The target is a bacterial HicB-like antitoxin domain-containing protein: MNAIYKLPLILEPQPEGGYTITCPLLPNLITEADTLEEVIPNVSDALQALIEAYQDLNQPLPAVLMPI

The starting binder is a nanobody, numbered sequentially here and not by an antibody scheme: QVQLVESGGGSVQAGGSLRLSCAASGNFSSLTAVGWFRQGPGKEREGVASIFRLTGSTYYTDSVKGRFTISQDNAKNTIYLQMNSLKPEDTAMYFCAGLVLYVGRTYRAYPKMYWGRGTQVTVSS

Predicted structure:
């Protein structure tokens, strides 16, 4: 993976602990993390899966995911 | 883990309408997105429309924009494709495809597609 993405993230604390993570520029990117340390790995993992989902659905990637 | 059954196909004259249904059973709540695909005789399967269930965002291929509408009814675990102003070139086997995005805190995320068996749509001129 040679692309670098700058994505704003919203972390919403969960009542039991951890975070729900969303991205305003990618409304379909929704994931979770138990700790702040896990945010980046979990987002990266979910983003890769979402890119594959767009490909599987035969639809183009959102513009924010196109290389500059 | 998810089973999809399409219905609503049939024969219709050009300019007519049909509504396809995709009934999901099993783990319906795990479906992240649903897509409709179609395959004409001797052609590759192509994506027609899709909807992401949580956000409601939709996509349509250019050839069906303005004529087809994808929607969901969560109470019935069903996704619909309303097809209006049908043309002979819309003739195809239509497939419902459910996408589960497996996202876990300790498990590598991946998408998985589940396919229905298809329903035939035939548009005569």
């Amino acid at each position: 993976m040679n692309a670098i993405y700058k994505l704003p993230l919203i972390l919403e604390p969960q009542p039991e602990g951890g975070y729900t993570i969303t991205c305003p520029l990618l409304p379909n990117l929704i994931t979770e993390a138990d700790t702040l340390e896990e945010v980046i790995p979990n987002v990266s993992d979910a983003l890769q899966a979402l890119i594959e989902a767009y490909q599987d659905l035969n639809q183009p990637l959102p513009a924010v995911l196109m290389p500059i | 883990q998810v089973q999809l059954v399409e219905s609503g196909g049939g024969s219709v004259q050009a300019g007519g309408s049909l509504r396809l249904s995709c009934a999901a059973s099993g783990n319906f709540s795990s479906l992240t997105a649903v897509g409709w695909f179609r395959q004409g005789p001797g052609k590759e399967r192509e994506g027609v429309a899709s909807i992401f269930r949580l956000t409601g965002s939709t996509y349509y291929t250019d050839s069906v924009k303005g004529r087809f509408t994808i929607s969901q009814d969560n109470a019935k675990n069903t996704i619909y494709l309303q097809m209006n102003s049908l043309k002979p070139e819309d003739t195809a086997m239509y497939f419902c495809a459910g996408l589960v995005l497996y996202v876990g805190r300790t498990y590598r995320a991946y998408p998985k597609m589940y396919w229905g068996r298809g329903t035939q749509v035939t548009v005569s001129s």

The site centres on a target helix with a nonpolar face (A49, L50, A53, Y54, L57) bordered by acidic D45, E52 and D56. Nearby lie the target's E32 and D34, also acidic, and its loops around N28 and Q59. The binder's CDR2 meets those loops and the helix, framework F37 rests against the helix end, and CDR3 runs along the helix to the acidic pair.

All structures are modelled, and each change's effect on binding is computed, not measured. Every design is made from the best design so far and compared with it.

## Design 1: Y110A and P111W

With the CDR3 swaps Y110A and P111W, predicted affinity falls. Y110 only grazes target A49, and alanine makes no lasting contact. P111 sits against target A49, E52 and A53; tryptophan hydrogen-bonds to E52 but trades A53 for D56. A compact ring may fit this surface better, though either swap could be responsible.

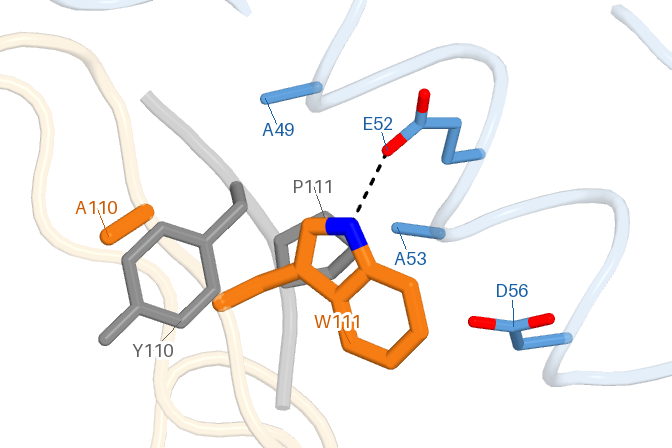
P111W and Y110A beside target A49, E52, A53 and D56, with old side chains gray, new ones orange and target residues blue. Dashes in these pictures mark polar contacts in a single prediction; a bond that most other predictions lack is treated as absent in the text.

## Design 2: G35S and L54G

Pairing G35S in CDR1 with L54G in CDR2 is predicted to diminish binding. Position 35 skims target L57 before and after, while position 54 loses a faint touch on target I30. Such marginal contacts do not explain the loss.

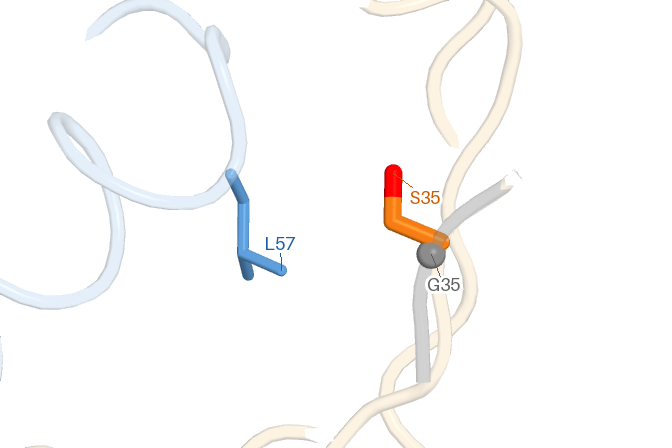
G35S next to target L57.

## Design 3: F52W and T106Y

F52W in CDR2 and T106Y in CDR3 make the modelled interaction stronger. Tryptophan keeps phenylalanine's packing against target N28, L50, Y54 and L57 and adds a hydrogen bond to Q59, as its ring NH allows. Where T106 had no stable contact, tyrosine leans on target D34 and hydrogen-bonds to it.

Either gain might outweigh the lost hydrogen bond between binder T55 and target N28. Both swaps are carried forward.

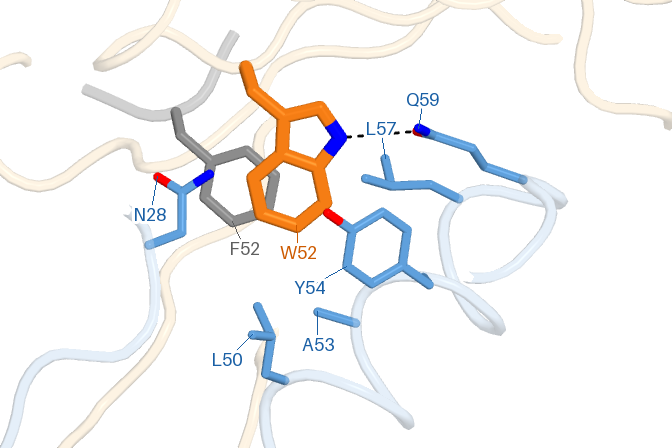
F52W among target N28, L50, A53, Y54, L57 and Q59.

## Design 4: W52N and M113S

Predicted affinity falls sharply with W52N in CDR2 and M113S in CDR3. W52 had covered the helix's nonpolar face, and M113 had lain against target D56 and L57. The variant cannot be placed reliably, so its contacts are unknown, but small polar replacements would probably bury much less of that surface.

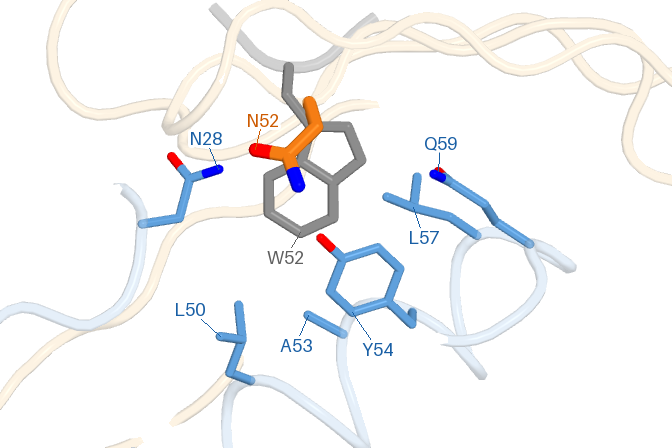
W52N, laid onto the earlier design's pose, near target N28, L50, Y54, L57 and Q59.

## Design 5: L101I and V103A

After the CDR3 swaps L101I and V103A, predicted binding is essentially unchanged. Position 101 shifts from target A49 and L50 to L50 and A53, while A103 merely brushes target T31, where valine packed. Binder T32 and R105 gain packing on target N28 and A33 respectively, and binder L99 leaves target L57. Gains and losses may cancel, and the design is set aside.

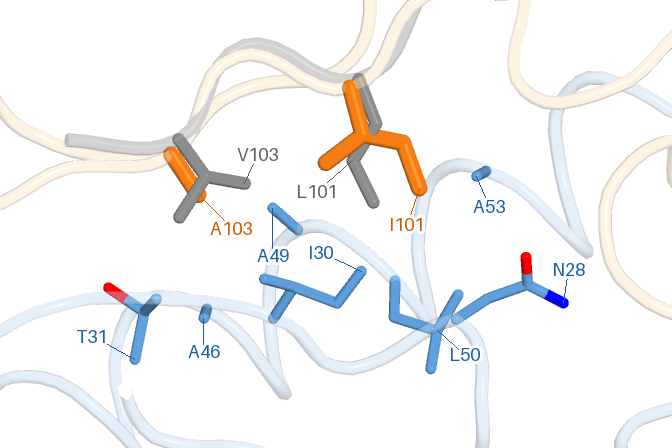
L101I and V103A with target T31, A46, A49, L50 and A53.

## Design 6: Y59D and Y107R

The design carrying Y59D in CDR2 and Y107R in CDR3 underperforms in silico. Y59 spans target Q59 and P60, whereas aspartate reaches only Q59. Position 107 hardly meets target D45 either way. Aromatic rings pack well against proline, so losing that contact may matter more than binder R105's new hydrogen bond to the target A33 backbone.

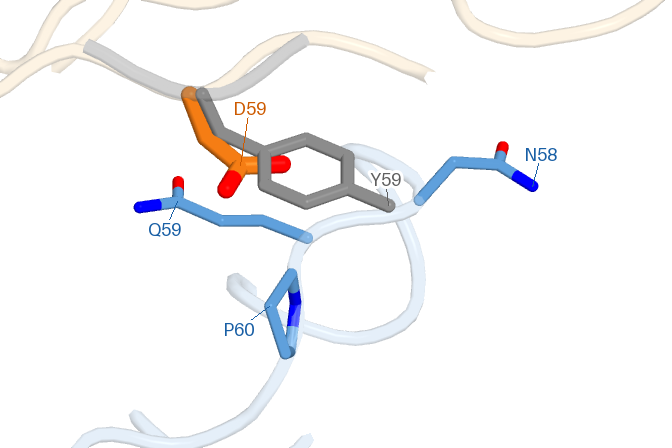
Y59D beside target N58, Q59 and P60.

## Design 7: L101S and R105Y

With L101S and R105Y in CDR3, predicted binding is greatly reduced. Serine gives up leucine's packing on target A49 and L50. Tyrosine still touches target E32 and hydrogen-bonds to N42, but cannot replace arginine's salt bridges to E32 and D34.

Binder V103 and A109 also lose their hold on target T31 and D45, despite some new CDR2 contacts. Removing both nonpolar bulk and charge appears to loosen CDR3.

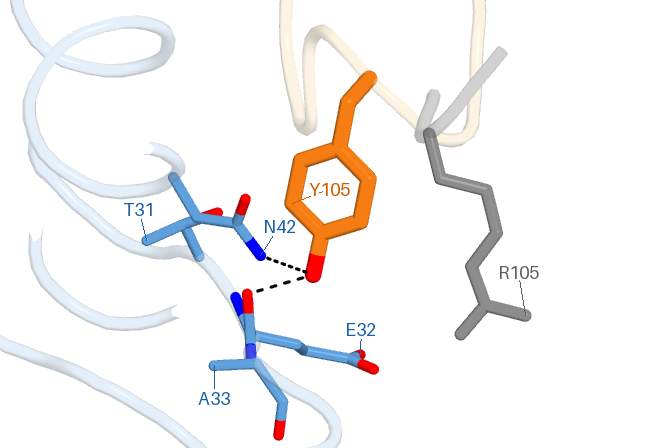
R105Y near target T31, E32, A33 and N42, with the old binder laid onto the new pose.

## Design 8: R105N and Y107D

The modelled interaction gets weaker when CDR3 takes R105N and Y107D. Asparagine offers target D34 a hydrogen bond in place of the salt bridges, and binder Y106 loses its own bond to D34. D107 lacks even tyrosine's light touch on target D45. Both swaps make the loop more negative, which probably suits this acidic surface poorly.

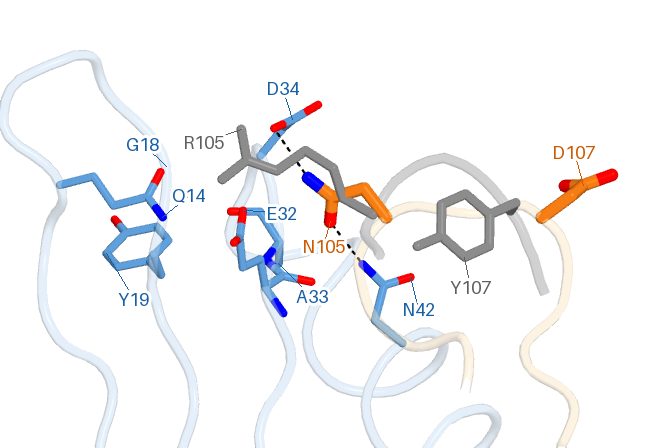
R105N and Y107D with target Q14, E32, D34 and N42.

## Design 9: L99G and R105T

L99G and R105T, both in CDR3, are predicted to diminish binding severely. Glycine removes the side chain that rested on target A53 and L57, and threonine lacks the charge that paired with target E32 and D34. No dependable model of the complex emerges, and the two effects cannot be separated.

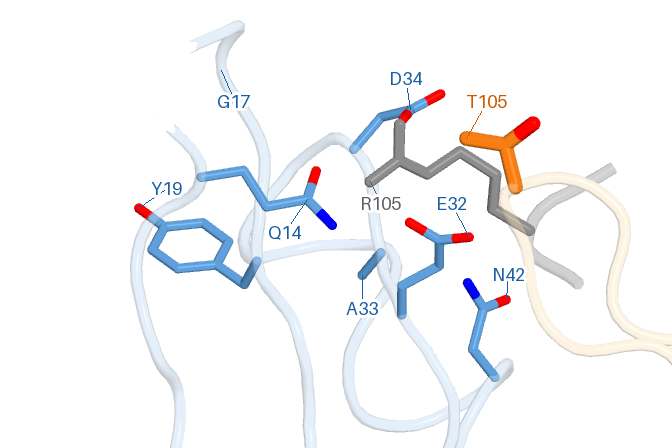
R105T near target Q14, E32, D34 and N42.

## Design 10: S50R and A109V

Combining S50R in CDR2 with A109V in CDR3 makes predicted affinity fall steeply. S50 had hydrogen-bonded to target Q59, and A109 had sat close enough to target D45 to bond through its backbone. The new arrangement is uncertain, but larger side chains could crowd either spot.

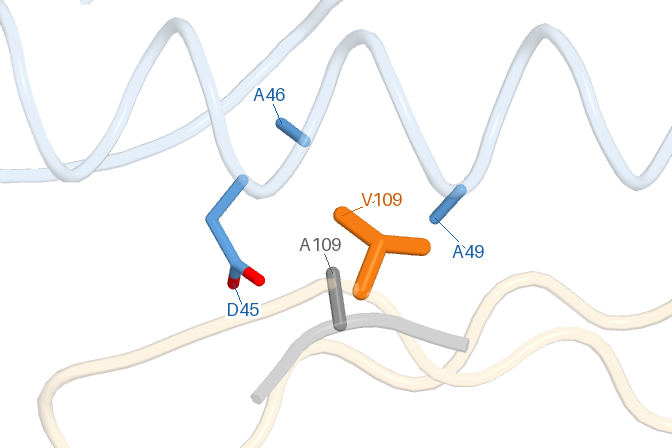
A109V, laid onto the earlier design's pose, beside target D45, A46 and A49.

## Design 11: Y106K and Y110M

Predicted binding is reduced by the CDR3 swaps Y106K and Y110M. Despite its complementary charge, lysine scarcely reaches target D34, where tyrosine both packed and hydrogen-bonded. M110 loses a slight contact with target A49, and binder A109 stops packing on target D45. An opposite charge nearby may be a poor substitute for a well-seated ring.

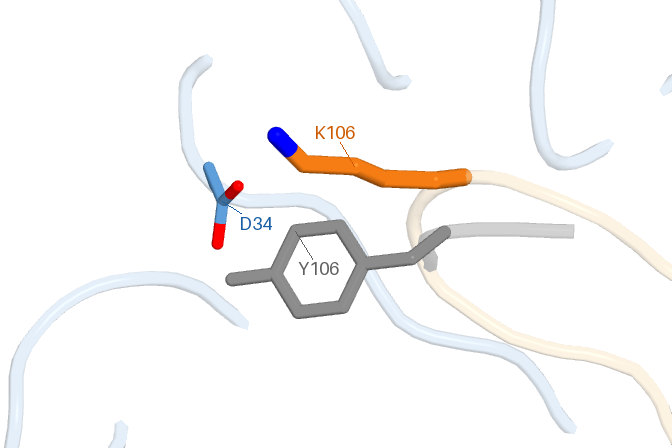
Y106K next to target D34.

## Design 12: L101N and P111Q

With L101N and P111Q in CDR3, the binder underperforms in silico. N101 exchanges packing on target A49 and L50 for a hydrogen bond to the A49 backbone. Q111 leaves A49 but bonds to target D56 and the backbone of E52 and A53. Binder L99 also slips off target L57. Polar groups must shed water to bind, so the added bonds may not repay the lost nonpolar contact.

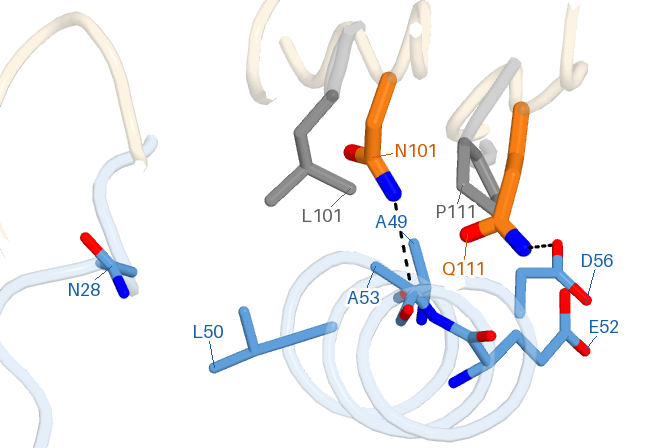
P111Q and L101N along target A49, L50, E52, A53 and D56.

## Design 13: Y59L and A109M

Y59L in CDR2 and A109M in CDR3 leave the modelled interaction far weaker. Leucine removes the ring that lay on target Q59 and P60, and methionine puts a long chain where alanine nestled against target D45. Crowding is plausible, as with A109V, but the binder's placement is too uncertain to confirm it.

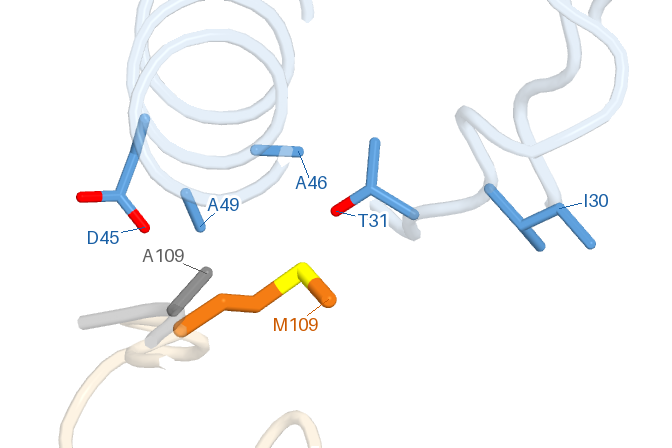
A109M with target I30, T31, D45, A46 and A49.

## Design 14: T32P and G104L

Predicted affinity falls with T32P in CDR1 and G104L in CDR3. Proline loses a glancing contact with target N28, position 104 has no settled partner in either form, and binder R105 drops its hydrogen bond to target Q14. These contacts explain little; adding proline and removing glycine may restrict the loops' shapes.

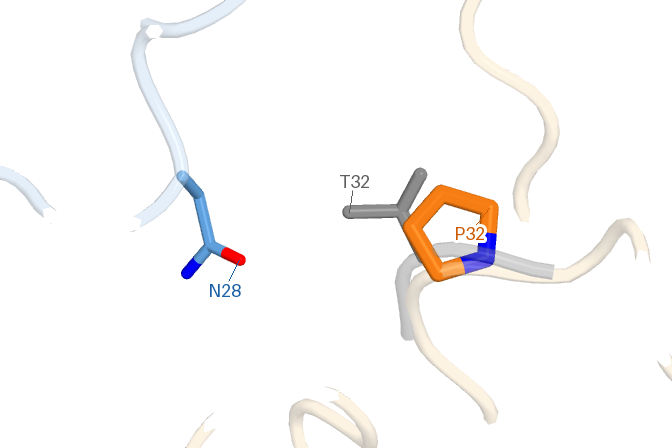
T32P beside target N28.

## Design 15: G35S and L99F

When G35S in CDR1 accompanies L99F in CDR3, predicted binding is drastically reduced. G35 had just reached target L57, and L99 had fitted against target A53 and L57. Extra bulk may overfill this shared space, although no trustworthy pose is available. G35S now appears in two losing designs, but never alone.

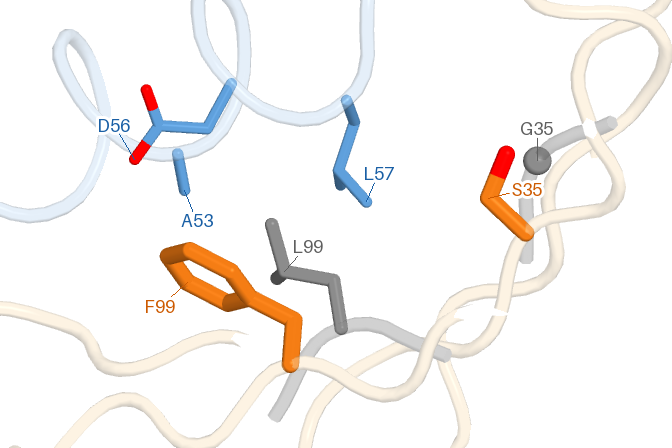
L99F and G35S near target A53, D56 and L57.

## Design 16: W52F and Y59N

The CDR2 swaps W52F and Y59N are predicted to diminish binding. Phenylalanine retains target Y54 and L57 but loses N28, L50 and the hydrogen bond to Q59. N59 still contacts target Q59 and P60. Together with design 3, this suggests that tryptophan serves better at 52, though removing the ring at 59 may contribute.

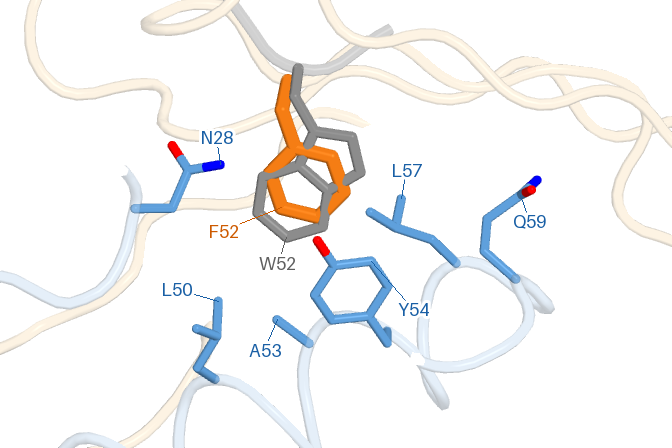
W52F among target N28, L50, Y54, L57 and Q59.

## Design 17: R105K and A109S

With R105K and A109S in CDR3, predicted affinity rises. Lysine gives up arginine's hydrogen bond to target Q14 but preserves the salt bridges to E32 and D34. Serine keeps alanine's packing and backbone bond to target D45 and adds a side-chain hydrogen bond to it.

Unlike valine or methionine, serine seems small enough for this position, though the gain cannot be assigned to it alone. Both swaps join the best design so far.

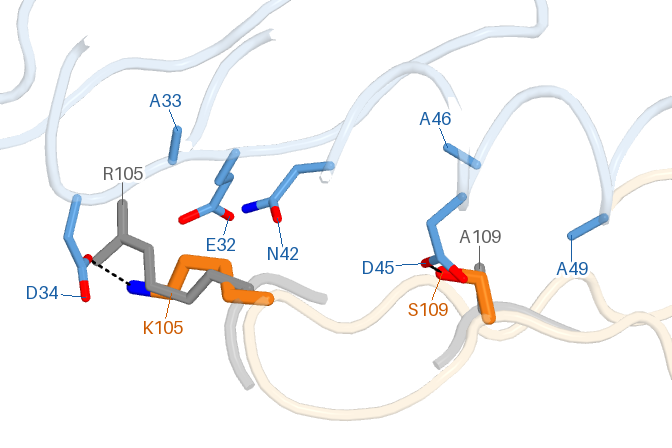
R105K and A109S with target E32, A33, D34, N42 and D45.

## Design 18: L101I and G104S

The design with L101I and G104S in CDR3 outperforms the best design so far in silico. Isoleucine again trades target A49 for A53 while keeping L50, and position 104 only skirts target D45 before and after. Binder K105 shifts its packing from target A33 to D34 and gains a backbone hydrogen bond to target N42.

L101I brought no net gain in design 5, so the difference may lie in keeping V103, adding S104 or the altered loop around them. Both swaps are kept.

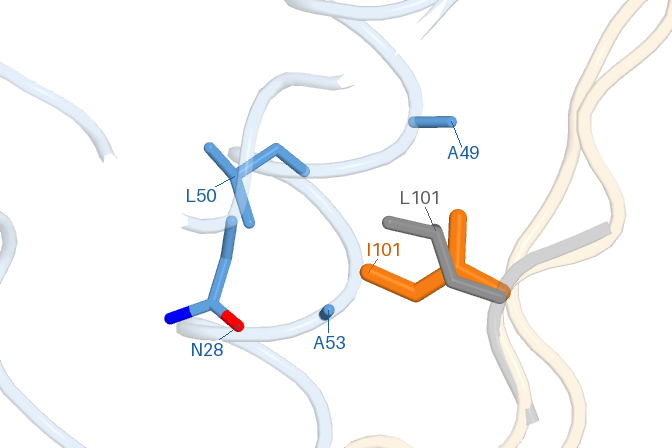
L101I beside target N28, A49, L50 and A53.

## Design 19: T55D and V103S

The modelled interaction gets weaker with T55D in CDR2 and V103S in CDR3. Position 55 stays against target P27, but S103 loses valine's packing on target T31. Binder L54 and S109 also stop packing on target P27 and D45 respectively. As design 5 hints, shrinking V103 may carry a cost, and so may placing a charge against proline.

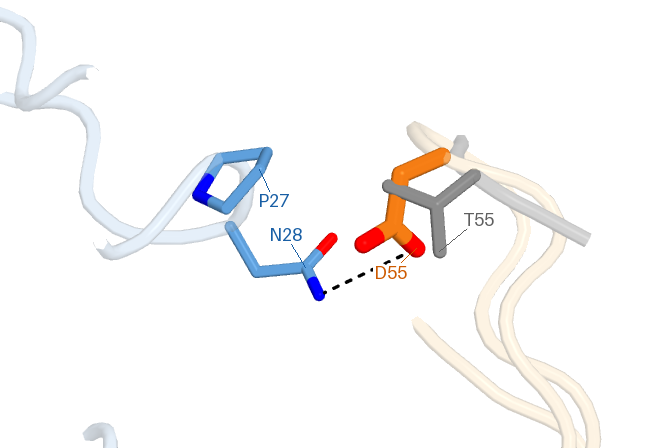
T55D near target P27 and N28.

## What this target wants from a binder

Design 18 is the best overall, with predicted binding greatly improved over the start and a confidently modelled interface. It carries F52W, L101I, G104S, R105K, T106Y and A109S.

Final sequence: QVQLVESGGGSVQAGGSLRLSCAASGNFSSLTAVGWFRQGPGKEREGVASIWRLTGSTYYTDSVKGRFTISQDNAKNTIYLQMNSLKPEDTAMYFCAGLVIYVSKYYRSYPKMYWGRGTQVTVSS

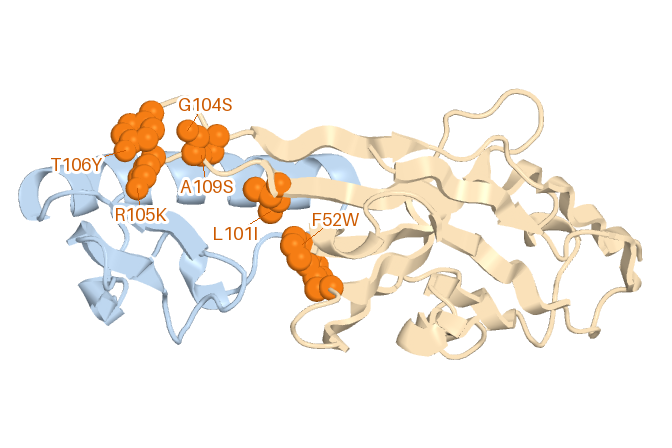
The final complex, with the target pale blue, the binder pale orange and side chains that differ from the start as orange spheres.

The predictions favor nonpolar cover for the target helix, supplied by binder F37, W52, L99, I101, P111 and M113. Beside it, they favor valine at 103 against target T31, tyrosine at 59 against target P60, and hydrogen bonds from binder S50 and W52 to target Q59.

At the acidic edge, they favor a positive side chain at 105 for target E32 and D34, tyrosine at 106 for D34, and a small hydrogen-bond donor at 109 for D45. Binder R108 adds a salt bridge to target E52 in the final model.

Because the swaps come in pairs, each preference remains an inference. Taken together, the predictions argue against neutralizing position 105, putting bulky residues at 50, 99 or 109, and exchanging the helix's nonpolar partners for small or polar ones, even when new hydrogen bonds form.